The starting design was an antibody Fv modelled on the strand face and neighbouring loops of ribosome hibernation promoting factor from Planctomycetota. All structures and binding effects here were computed, so experiments might show something different.

Target sequence: MNSPMKINTIARHVELTQTIEEYVMKKAERLPRYFDRIESIEIIIDKSHHDFEIEVISYIEHGDPIVARSESQDMYACIDQCMDRAVRQLSDHKSRLQDRKHNTGS

Starting design, numbered sequentially along each chain: VH: EVQLLESGGGLVQPGGSLRLSCAASGFTFSSYTMSWVRQAPGKGLEWVSAIRDDGGETYYADSVKGRFTISRDNSKNTLYLQMNSLRAEDTAVYYCAKGYFASSAFDFWGQGTLVTVSS VL: DIQMTQSPSSLSASVGDRVTITCRASQSVGILLNWYQQKPGKAPKLLIYAAAVLQSGVPSRFSGSGSGTDFTLTISSLQPEDFATYYCQQYYTDVHTFGQGTKVEIK

Here is the predicted structure of the unmutated complex.
Amino acid sequence: MNSPMKINTIARHVELTQTIEEYVMKKAERLPRYFDRIESIEIIIDKSHHDFEIEVISYIEHGDPIVARSESQDMYACIDQCMDRAVRQLSDHKSRLQDRKHNTGS
Amino acid sequence: EVQLLESGGGLVQPGGSLRLSCAASGFTFSSYTMSWVRQAPGKGLEWVSAIRDDGGETYYADSVKGRFTISRDNSKNTLYLQMNSLRAEDTAVYYCAKGYFASSAFDFWGQGTLVTVSS
Amino acid sequence: DIQMTQSPSSLSASVGDRVTITCRASQSVGILLNWYQQKPGKAPKLLIYAAAVLQSGVPSRFSGSGSGTDFTLTISSLQPEDFATYYCQQYYTDVHTFGQGTKVEIK
């Protein structure tokens, strides 16, 4: 591979500390362990009235982006829940690509 | 199923006032940002105003600031737009649109209500 | 305010053609850009959000790309039902500016 995977975080209606930004980055950097064909990851963090909201969007080489969402009143819980969800979606996607719908023959 | 139904459009003279309503059903109304988007006859879409889930923050296009007031009543699942000091350029179909989680994409739209500002 | 400029303003194409519409923001909006389709007399319909994420139920011939200031909507093989006007919209700010629209006509 010629390029490192790009990870970006966008904050809306909330100011992120450097500590939170680094926490998000460290969690996101581990996502390729579960599916290795990720071109980039975009992370959107927002705040509604009472909840933090996060989307983790994994842009994959071939196919639609994989999107995980979470909301929580606790920022770190929101990040952890969303990353766990992203892990499960990436793992499930990998499993679907390994499954072949070739049983019908031709 | 998500439904948005606008009402309150009609013919009004310049300088007049009109209040639009949007009745929402099929989703937890109080959890989403709501917007008004308008479209003048034969023209493109123009975002007008948005209101956050609890009503605590409101946003306006420059073209309507100071004249229009967006509000919501979460106990009635209803979005409102109070339009004052109406001008001919406010003539448009007004759409109610539902926000979508953190992306603020408008995933559901009403059918619109026509406002005509004419002497 | 962030201005959104679409190109072209209109185009004509045949069924089966690859169609490309561009949207340019006056400043960076990251990936916070949506695409909508509107047919005459109808409300707009969300096609793509976050620059490239297809909305549920949207045919796979639609795709989006770009980040920052330059974005593209592509229809890989134009169908008769794709005759419509297409709008981009940024949501980086809370003033959710639309592009002026691109009308796609079938030859």

Heavy Arg52 and Asp54 met the target loops at His13 and His49, while heavy Tyr100 and Phe101 lay near target Arg69. The light chain covered a hydrophobic stretch including target Ile10, Ile44 and Val67. Both CDR3 loops converged on target Arg12.

Step 1 combined light Ile31Lys and light Asp94Ser. Ile31 had rested against target Glu42, and Asp94 had formed a salt bridge with target Arg12 and a hydrogen bond with His13. Under these edits, predicted affinity fell sharply. No reliable bound structure emerged. Losing the charge that paired with Arg12 was a plausible cause, though the lysine could also have contributed.

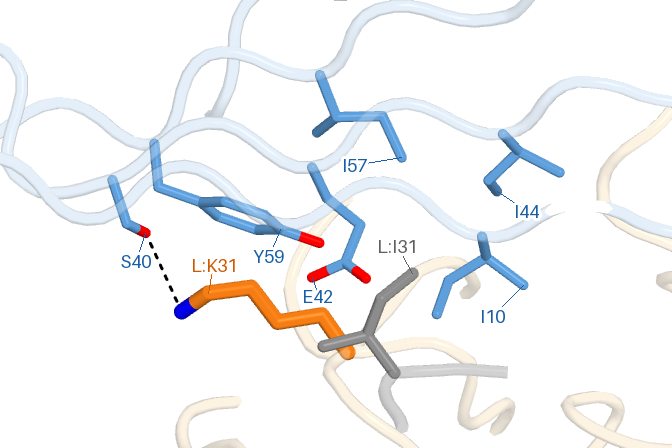
Light Ile31Lys near target Ile10, Glu42 and Ile44, with the old side chain gray, the new one orange and target residues blue. Dashes in these pictures mark polar contacts in a single prediction; the discussion ignores those that don't recur across predictions.

Step 2 paired heavy Phe101Asn with light Val53Ile. Phe101 had lain across target Glu53, Glu55, Arg69 and Glu71, and Val53 against target Pro65 and Val67. My guess from the modelling was that the pair greatly weakened binding. The complex could not be placed with confidence. Asparagine may have offered too little nonpolar surface, or isoleucine may have crowded its site.

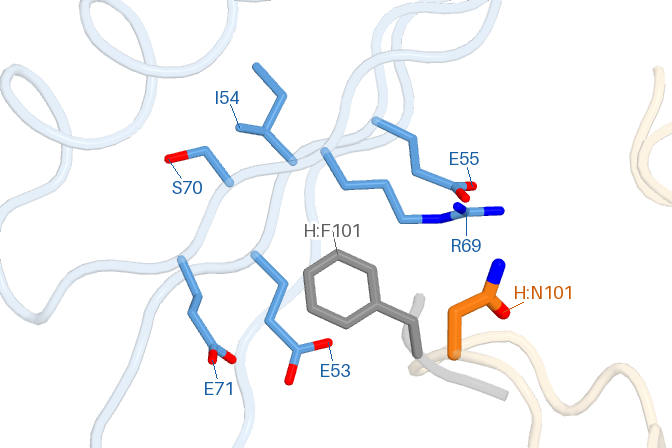
Heavy Phe101Asn with target Glu53, Glu55, Arg69 and Glu71.

Step 3 made heavy Asp54Asn and heavy Ala102Ile. Asp54 had hydrogen-bonded to target His49, and the backbone of Ala102 to target Arg12. The result was predicted to be a much looser binder than the working design. Its placement was uncertain, but a branched side chain might have displaced the CDR-H3 backbone, and a neutral amide might have suited the histidine less well.

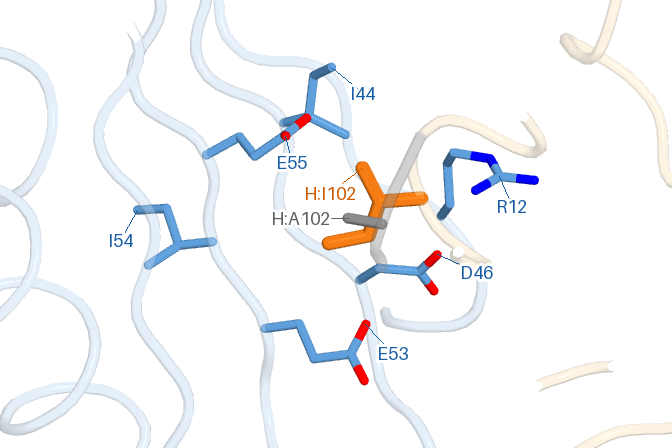
Heavy Ala102Ile with target Arg12, Ile44, Glu53 and Glu55.

Step 4 removed two hydroxyls through heavy Tyr59Phe and light Tyr92Phe. These tyrosines had only grazed target His13 and Arg12, respectively. The variant was computed to engage the target far less strongly than the working design. It gave no dependable pose, and such marginal contacts did not explain the loss.

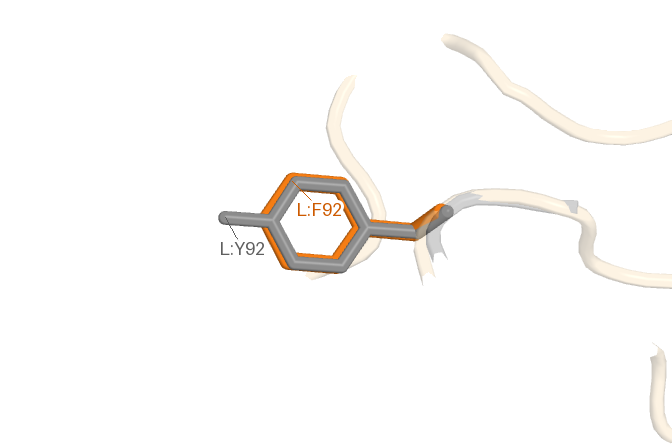
Light Tyr92Phe, with no target residue near enough to be drawn.

Step 5 introduced heavy Glu57Ala and light Val53Tyr. Glu57 had brushed target His13, while Val53 sat on target Pro65 and Val67. The predicted affinity trailed that of the working design by a wide margin. The binding geometry was unresolved. A tyrosine ring may have been too large for the valine's place, although its effect could not be separated from the lost acid.

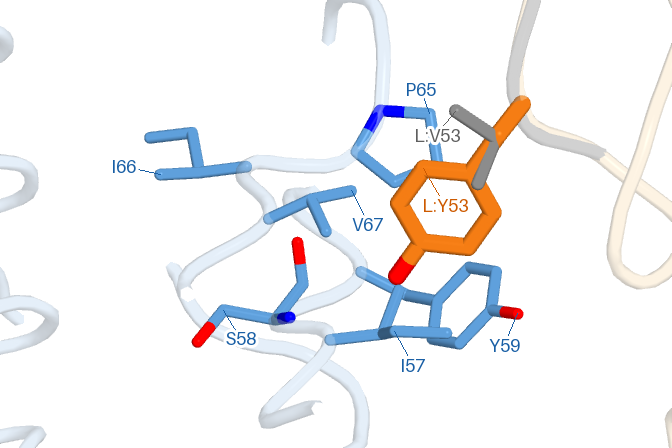
Light Val53Tyr with target Ile57, Tyr59, Pro65 and Val67.

Step 6 tried light Leu32Gln with light Leu54Tyr. Leu32 had been nestled against target Ile10 and Ile44, and Leu54 had scarcely reached target Asp64. Modelling suggested that the binder lost much of its affinity. With no trustworthy complex to inspect, I suspected the polar amide facing two isoleucines. The starting design remained the working design.

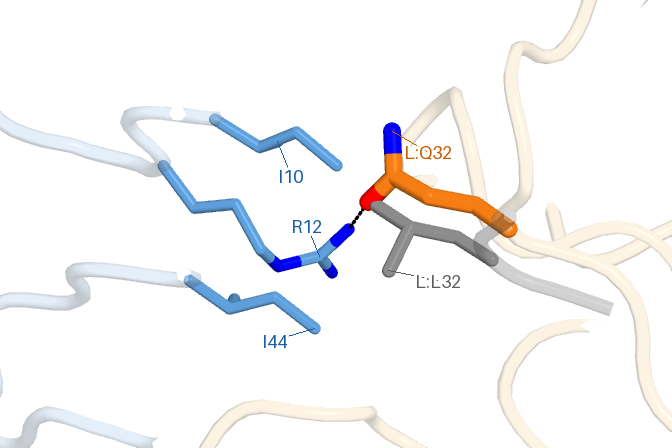
Light Leu32Gln with target Ile10, Arg12 and Ile44.

Step 7 was the single edit light Gly30Glu, at a CDR-L1 position that had made no steady contact with the target. Under this edit, predicted affinity rose substantially. The glutamate hydrogen-bonded to target Asn8 and lay against Ile10. These contacts probably extended the interface, and replacing glycine may also have steadied the loop. The gain came despite the like charge of nearby target Glu42 and the loss of a hydrogen bond from heavy Ser104 to target Arg12. The edit was carried forward.

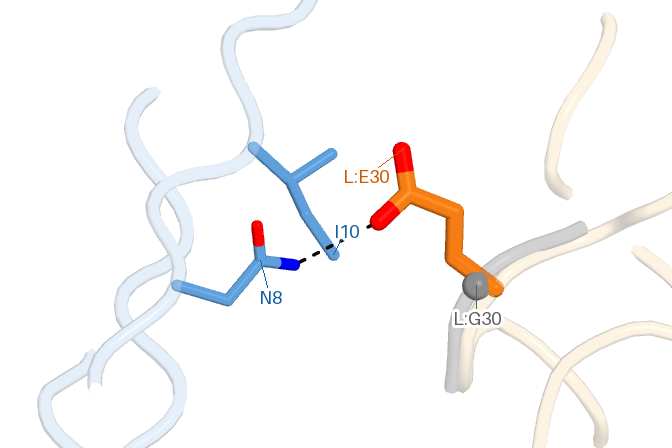
Light Gly30Glu with target Asn8 and Ile10.

Step 8 tested light Val53Ser alone. In the working design, this CDR-L2 valine touched target Ile57, Pro65 and Val67. My reading of the prediction was that serine severely weakened binding. No convincing pose remained. This isolated edit suggested that the patch needed covering, which a small hydroxyl side chain would do poorly. Together with the isoleucine and tyrosine variants, it hinted that fit mattered as well as hydrophobicity.

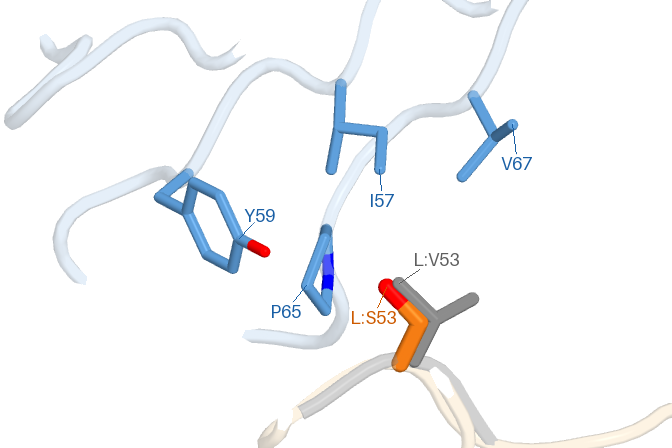
Light Val53Ser with target Ile57, Tyr59, Pro65 and Val67.

Step 9 evaluated heavy Phe101Leu, replacing the ring that spanned target Glu53, Glu55, Arg69, Ser70 and Glu71. The result was predicted to bind about as tightly as the working design. Leucine settled against target Ser48 and Glu53, and heavy Ser104 regained its hydrogen bond to target Arg12. An aromatic ring therefore seemed dispensable when another sizeable nonpolar group took its place. Phenylalanine was retained.

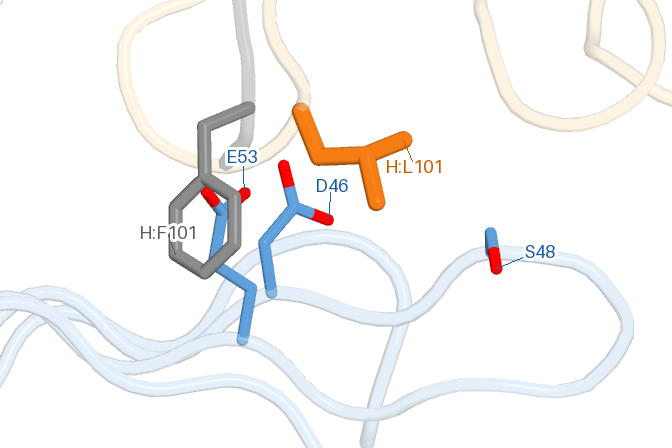
Heavy Phe101Leu with target Asp46, Ser48 and Glu53.

Step 10 made heavy Ser31Lys and heavy Tyr32Lys in CDR-H1, where neither residue had touched the target consistently. The variant was modelled as engaging the target more strongly than the working design. Heavy Lys31 formed salt bridges with target Asp51 and Glu71, while Lys32 found no steady partner. Light Ile31 also gained contact with target Ile44. Positive charge probably complemented this acidic edge of the target, and both lysines were carried forward.

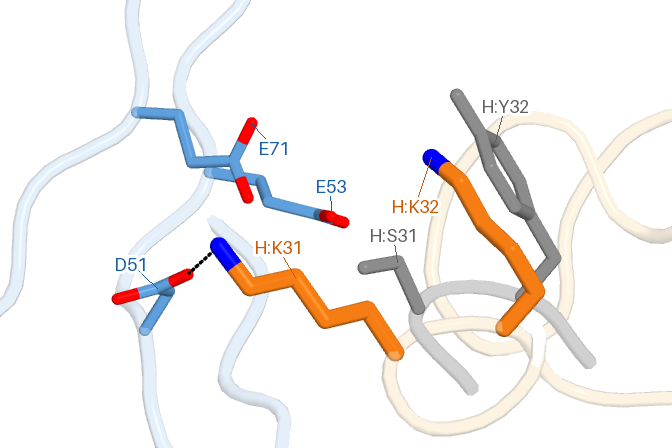
Heavy Ser31Lys and Tyr32Lys with target Asp51, Glu53 and Glu71.

Step 11 combined the reversion heavy Lys31Ser with light Tyr91Ser. Lys31 had bridged target Asp51 and Glu71, and Tyr91 had bonded to target Arg12 through its backbone. The predicted affinity roughly equalled that of the working design. Heavy Ser31 only skimmed target Glu53, but heavy Lys32 now formed a salt bridge with it. Light Ser91 kept the backbone bond, heavy Ala102 reached target Ile44, and the backbone of heavy Ser103 bonded to target Glu55. These gains may have offset the missing lysine. Neither edit was kept.

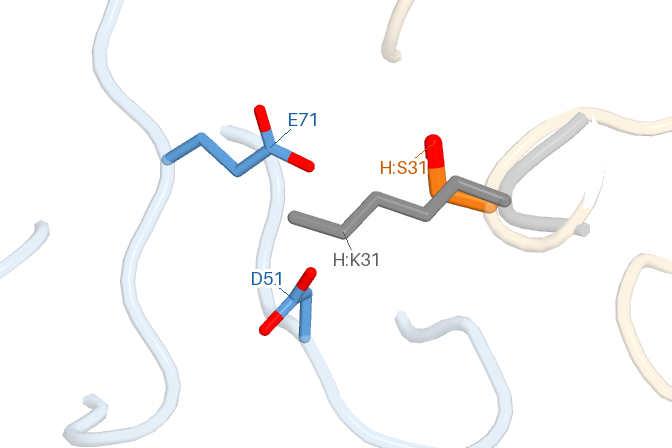
Heavy Lys31Ser with target Asp51 and Glu71.

Step 12 paired light Tyr91Ser with heavy Tyr100Ser. Tyr100 had leaned on target Arg69 and hydrogen-bonded to it, while Tyr91 supplied its backbone bond to target Arg12. Modelling suggested that the binder gained affinity. Ser100 had no steady contact and Ser91 preserved the backbone bond. Heavy Lys32 paired with target Glu53, heavy Phe101 reached target Ile54, and heavy Ala102 met target Ile44. Removing two bulky rings may have let CDR-H3 settle closer, though neither edit could be credited alone. Both entered the working design.

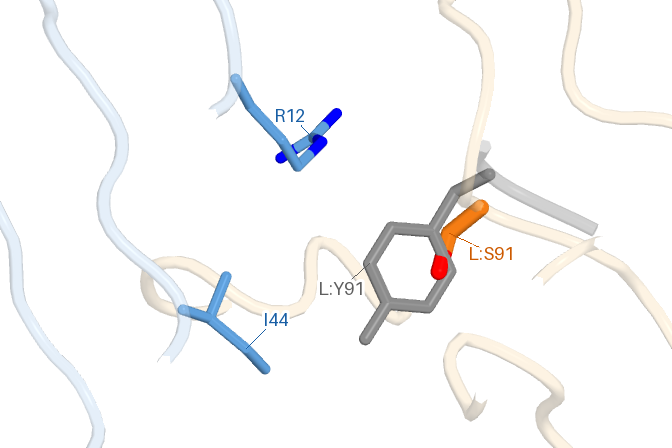
Light Tyr91Ser with target Arg12 and Ile44.

Step 13 was light Ile31Glu. The isoleucine by then contacted target Ile10, Glu42 and Ile44. Under this edit, computed affinity dropped steeply. The model offered no credible bound arrangement. A carboxylate here would probably have faced Glu42 while giving up hydrophobic contact with the isoleucines. The earlier lysine variant had also fared badly in prediction, consistent with a site unsuited to either charge.

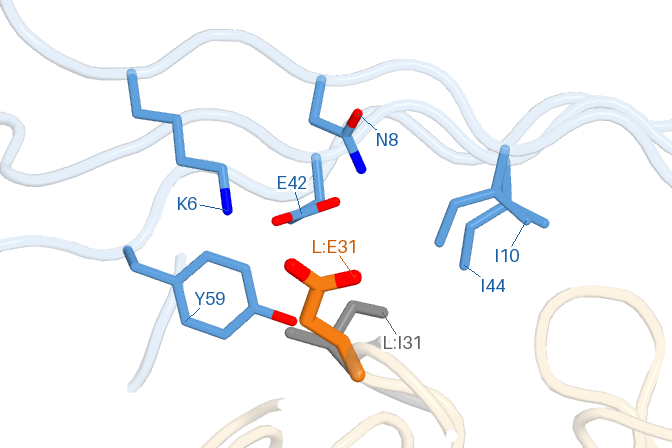
Light Ile31Glu with target Ile10, Glu42 and Ile44.

Step 14 joined heavy Arg52Ser to light Leu32Glu. Arg52 had hydrogen-bonded to target His13 and the backbone of Lys47, and Leu32 had covered target Ile10 and Ile44. My guess, going by the model, was that binding became far weaker. No pose could be trusted. Serine was probably too short to replace the arginine's bonds, and glutamate, like glutamine before it, put a polar group against a hydrophobic surface. Either could have been responsible.

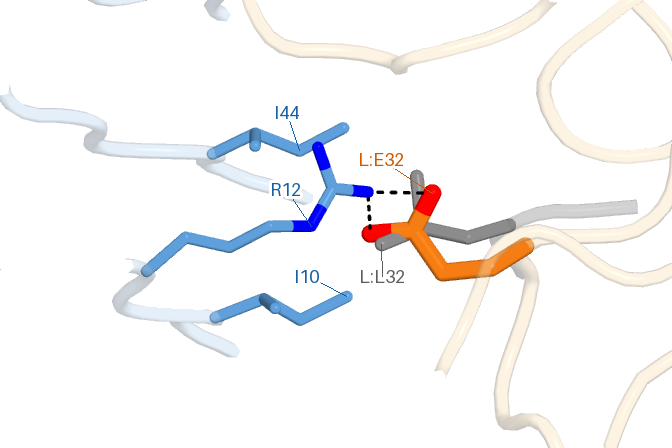
Light Leu32Glu with target Ile10, Arg12 and Ile44.

Step 15 evaluated heavy Ser100Arg with light Val53Asn. Ser100 had no lasting contact, whereas Val53 covered target Ile57, Pro65 and Val67. The result was a looser predicted binder than the working design. Arg100 formed a salt bridge with target Glu55 but sat near the like charge of Arg69, and Asn53 touched only Ile57. The backbone of light Tyr92 gained a bond to target Arg12. However, heavy Lys32 and Ala102 lost target Glu53, and heavy Ser103 lost its backbone bond to Glu55. The new salt bridge apparently did not repay the disturbed loop and reduced hydrophobic cover.

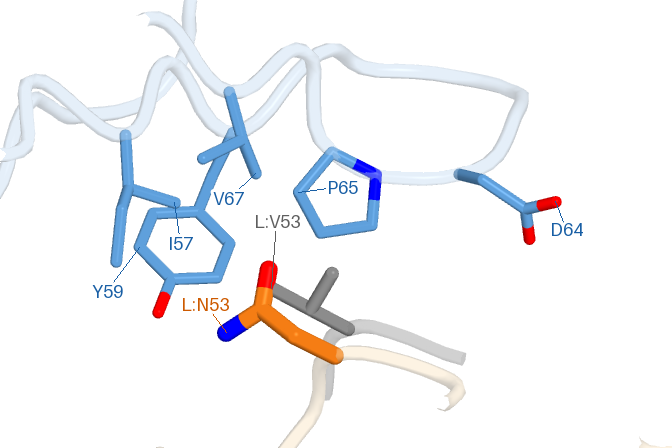
Light Val53Asn with target Ile57, Pro65 and Val67.

Step 16 made light Ile31Tyr and light Ser91Arg. Ile31 had lain against target Ile10, Glu42 and Ile44, and the Ser91 backbone had bonded to target Arg12. The variant was predicted to engage the target less strongly than the working design. Tyr31 hydrogen-bonded to target Ser40 and touched Glu42 and Tyr59, leaving the isoleucines. Arg91 kept the backbone bond but brought positive charge close to Arg12. Hydrogen bonds were lost from heavy Ala102 to target Arg12, heavy Ser103 to target Glu55, and light Leu54 to target Asp64. Bulk and repulsion may both have shifted the fit.

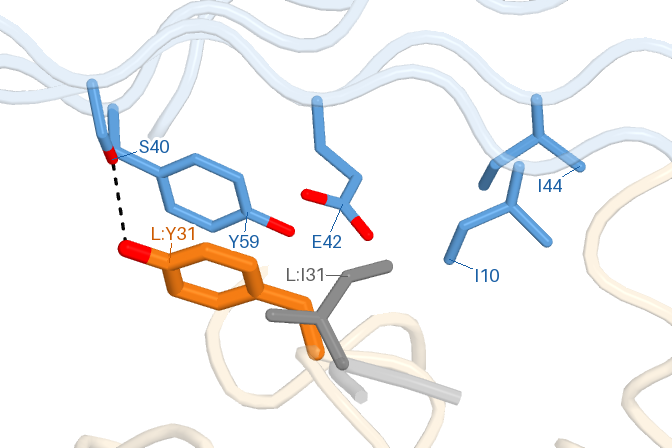
Light Ile31Tyr with target Ser40, Glu42 and Tyr59.

Step 17 combined heavy Tyr59Lys with light Ile31Pro. Tyr59 had made only glancing contact with target His13, while Ile31 sat on target Ile10, Glu42 and Ile44. The computed affinity about matched that of the working design. Lys59 found no steady partner, and Pro31 kept contact with Ile10 and Glu42. Light Glu30 gained a salt bridge with target Lys6, and heavy Arg52 moved from target His13 and Lys47 to His49. A compact nonpolar residue thus seemed tolerable at light 31. Neither edit was adopted.

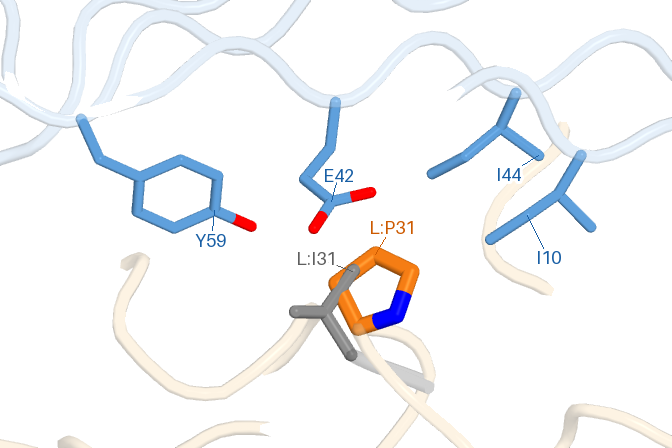
Light Ile31Pro with target Ile10, Glu42 and Ile44.

The best design overall was the one from step 12, carrying light Gly30Glu and Tyr91Ser with heavy Ser31Lys, Tyr32Lys and Tyr100Ser. It had a confidently modelled interface and was predicted to bind far better than the start.

Final design: VH: EVQLLESGGGLVQPGGSLRLSCAASGFTFSKKTMSWVRQAPGKGLEWVSAIRDDGGETYYADSVKGRFTISRDNSKNTLYLQMNSLRAEDTAVYYCAKGSFASSAFDFWGQGTLVTVSS VL: DIQMTQSPSSLSASVGDRVTITCRASQSVEILLNWYQQKPGKAPKLLIYAAAVLQSGVPSRFSGSGSGTDFTLTISSLQPEDFATYYCQQSYTDVHTFGQGTKVEIK

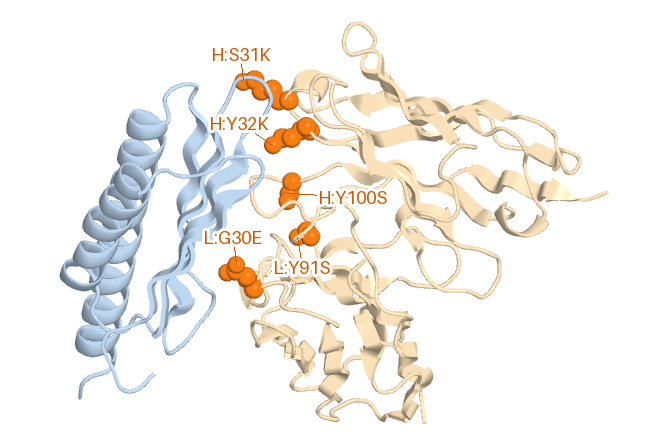
The whole final complex, with the target pale blue, the binder pale orange and the side chains that differ from the start as orange spheres.

The predictions favored compact nonpolar side chains over the target's hydrophobic stretch: light Ile31 and Leu32 on target Ile10 and Ile44, and light Val53 on target Ile57, Pro65 and Val67. At the edges, they favored glutamate at light 30 reaching target Asn8, and lysines at heavy 31 and 32 facing target Asp51, Glu53 and Glu71. In the centre, they favored phenylalanine or leucine at heavy 101, with serines at heavy 100 and light 91 that may have left room for CDR-H3 to meet target Arg12, Glu53 and Glu55.

Light Asp94 and heavy Arg52, Asp54 and Ala102 held the polar contacts around target Arg12, His13 and His49 and seemed worth keeping, although each was changed only alongside another edit. The clearest things to avoid in these models were an acid at light 31 and serine at light 53. Paired edits also argued, less firmly, against polar groups at light 32, larger residues at light 53, and arginines placed beside target Arg12 or Arg69.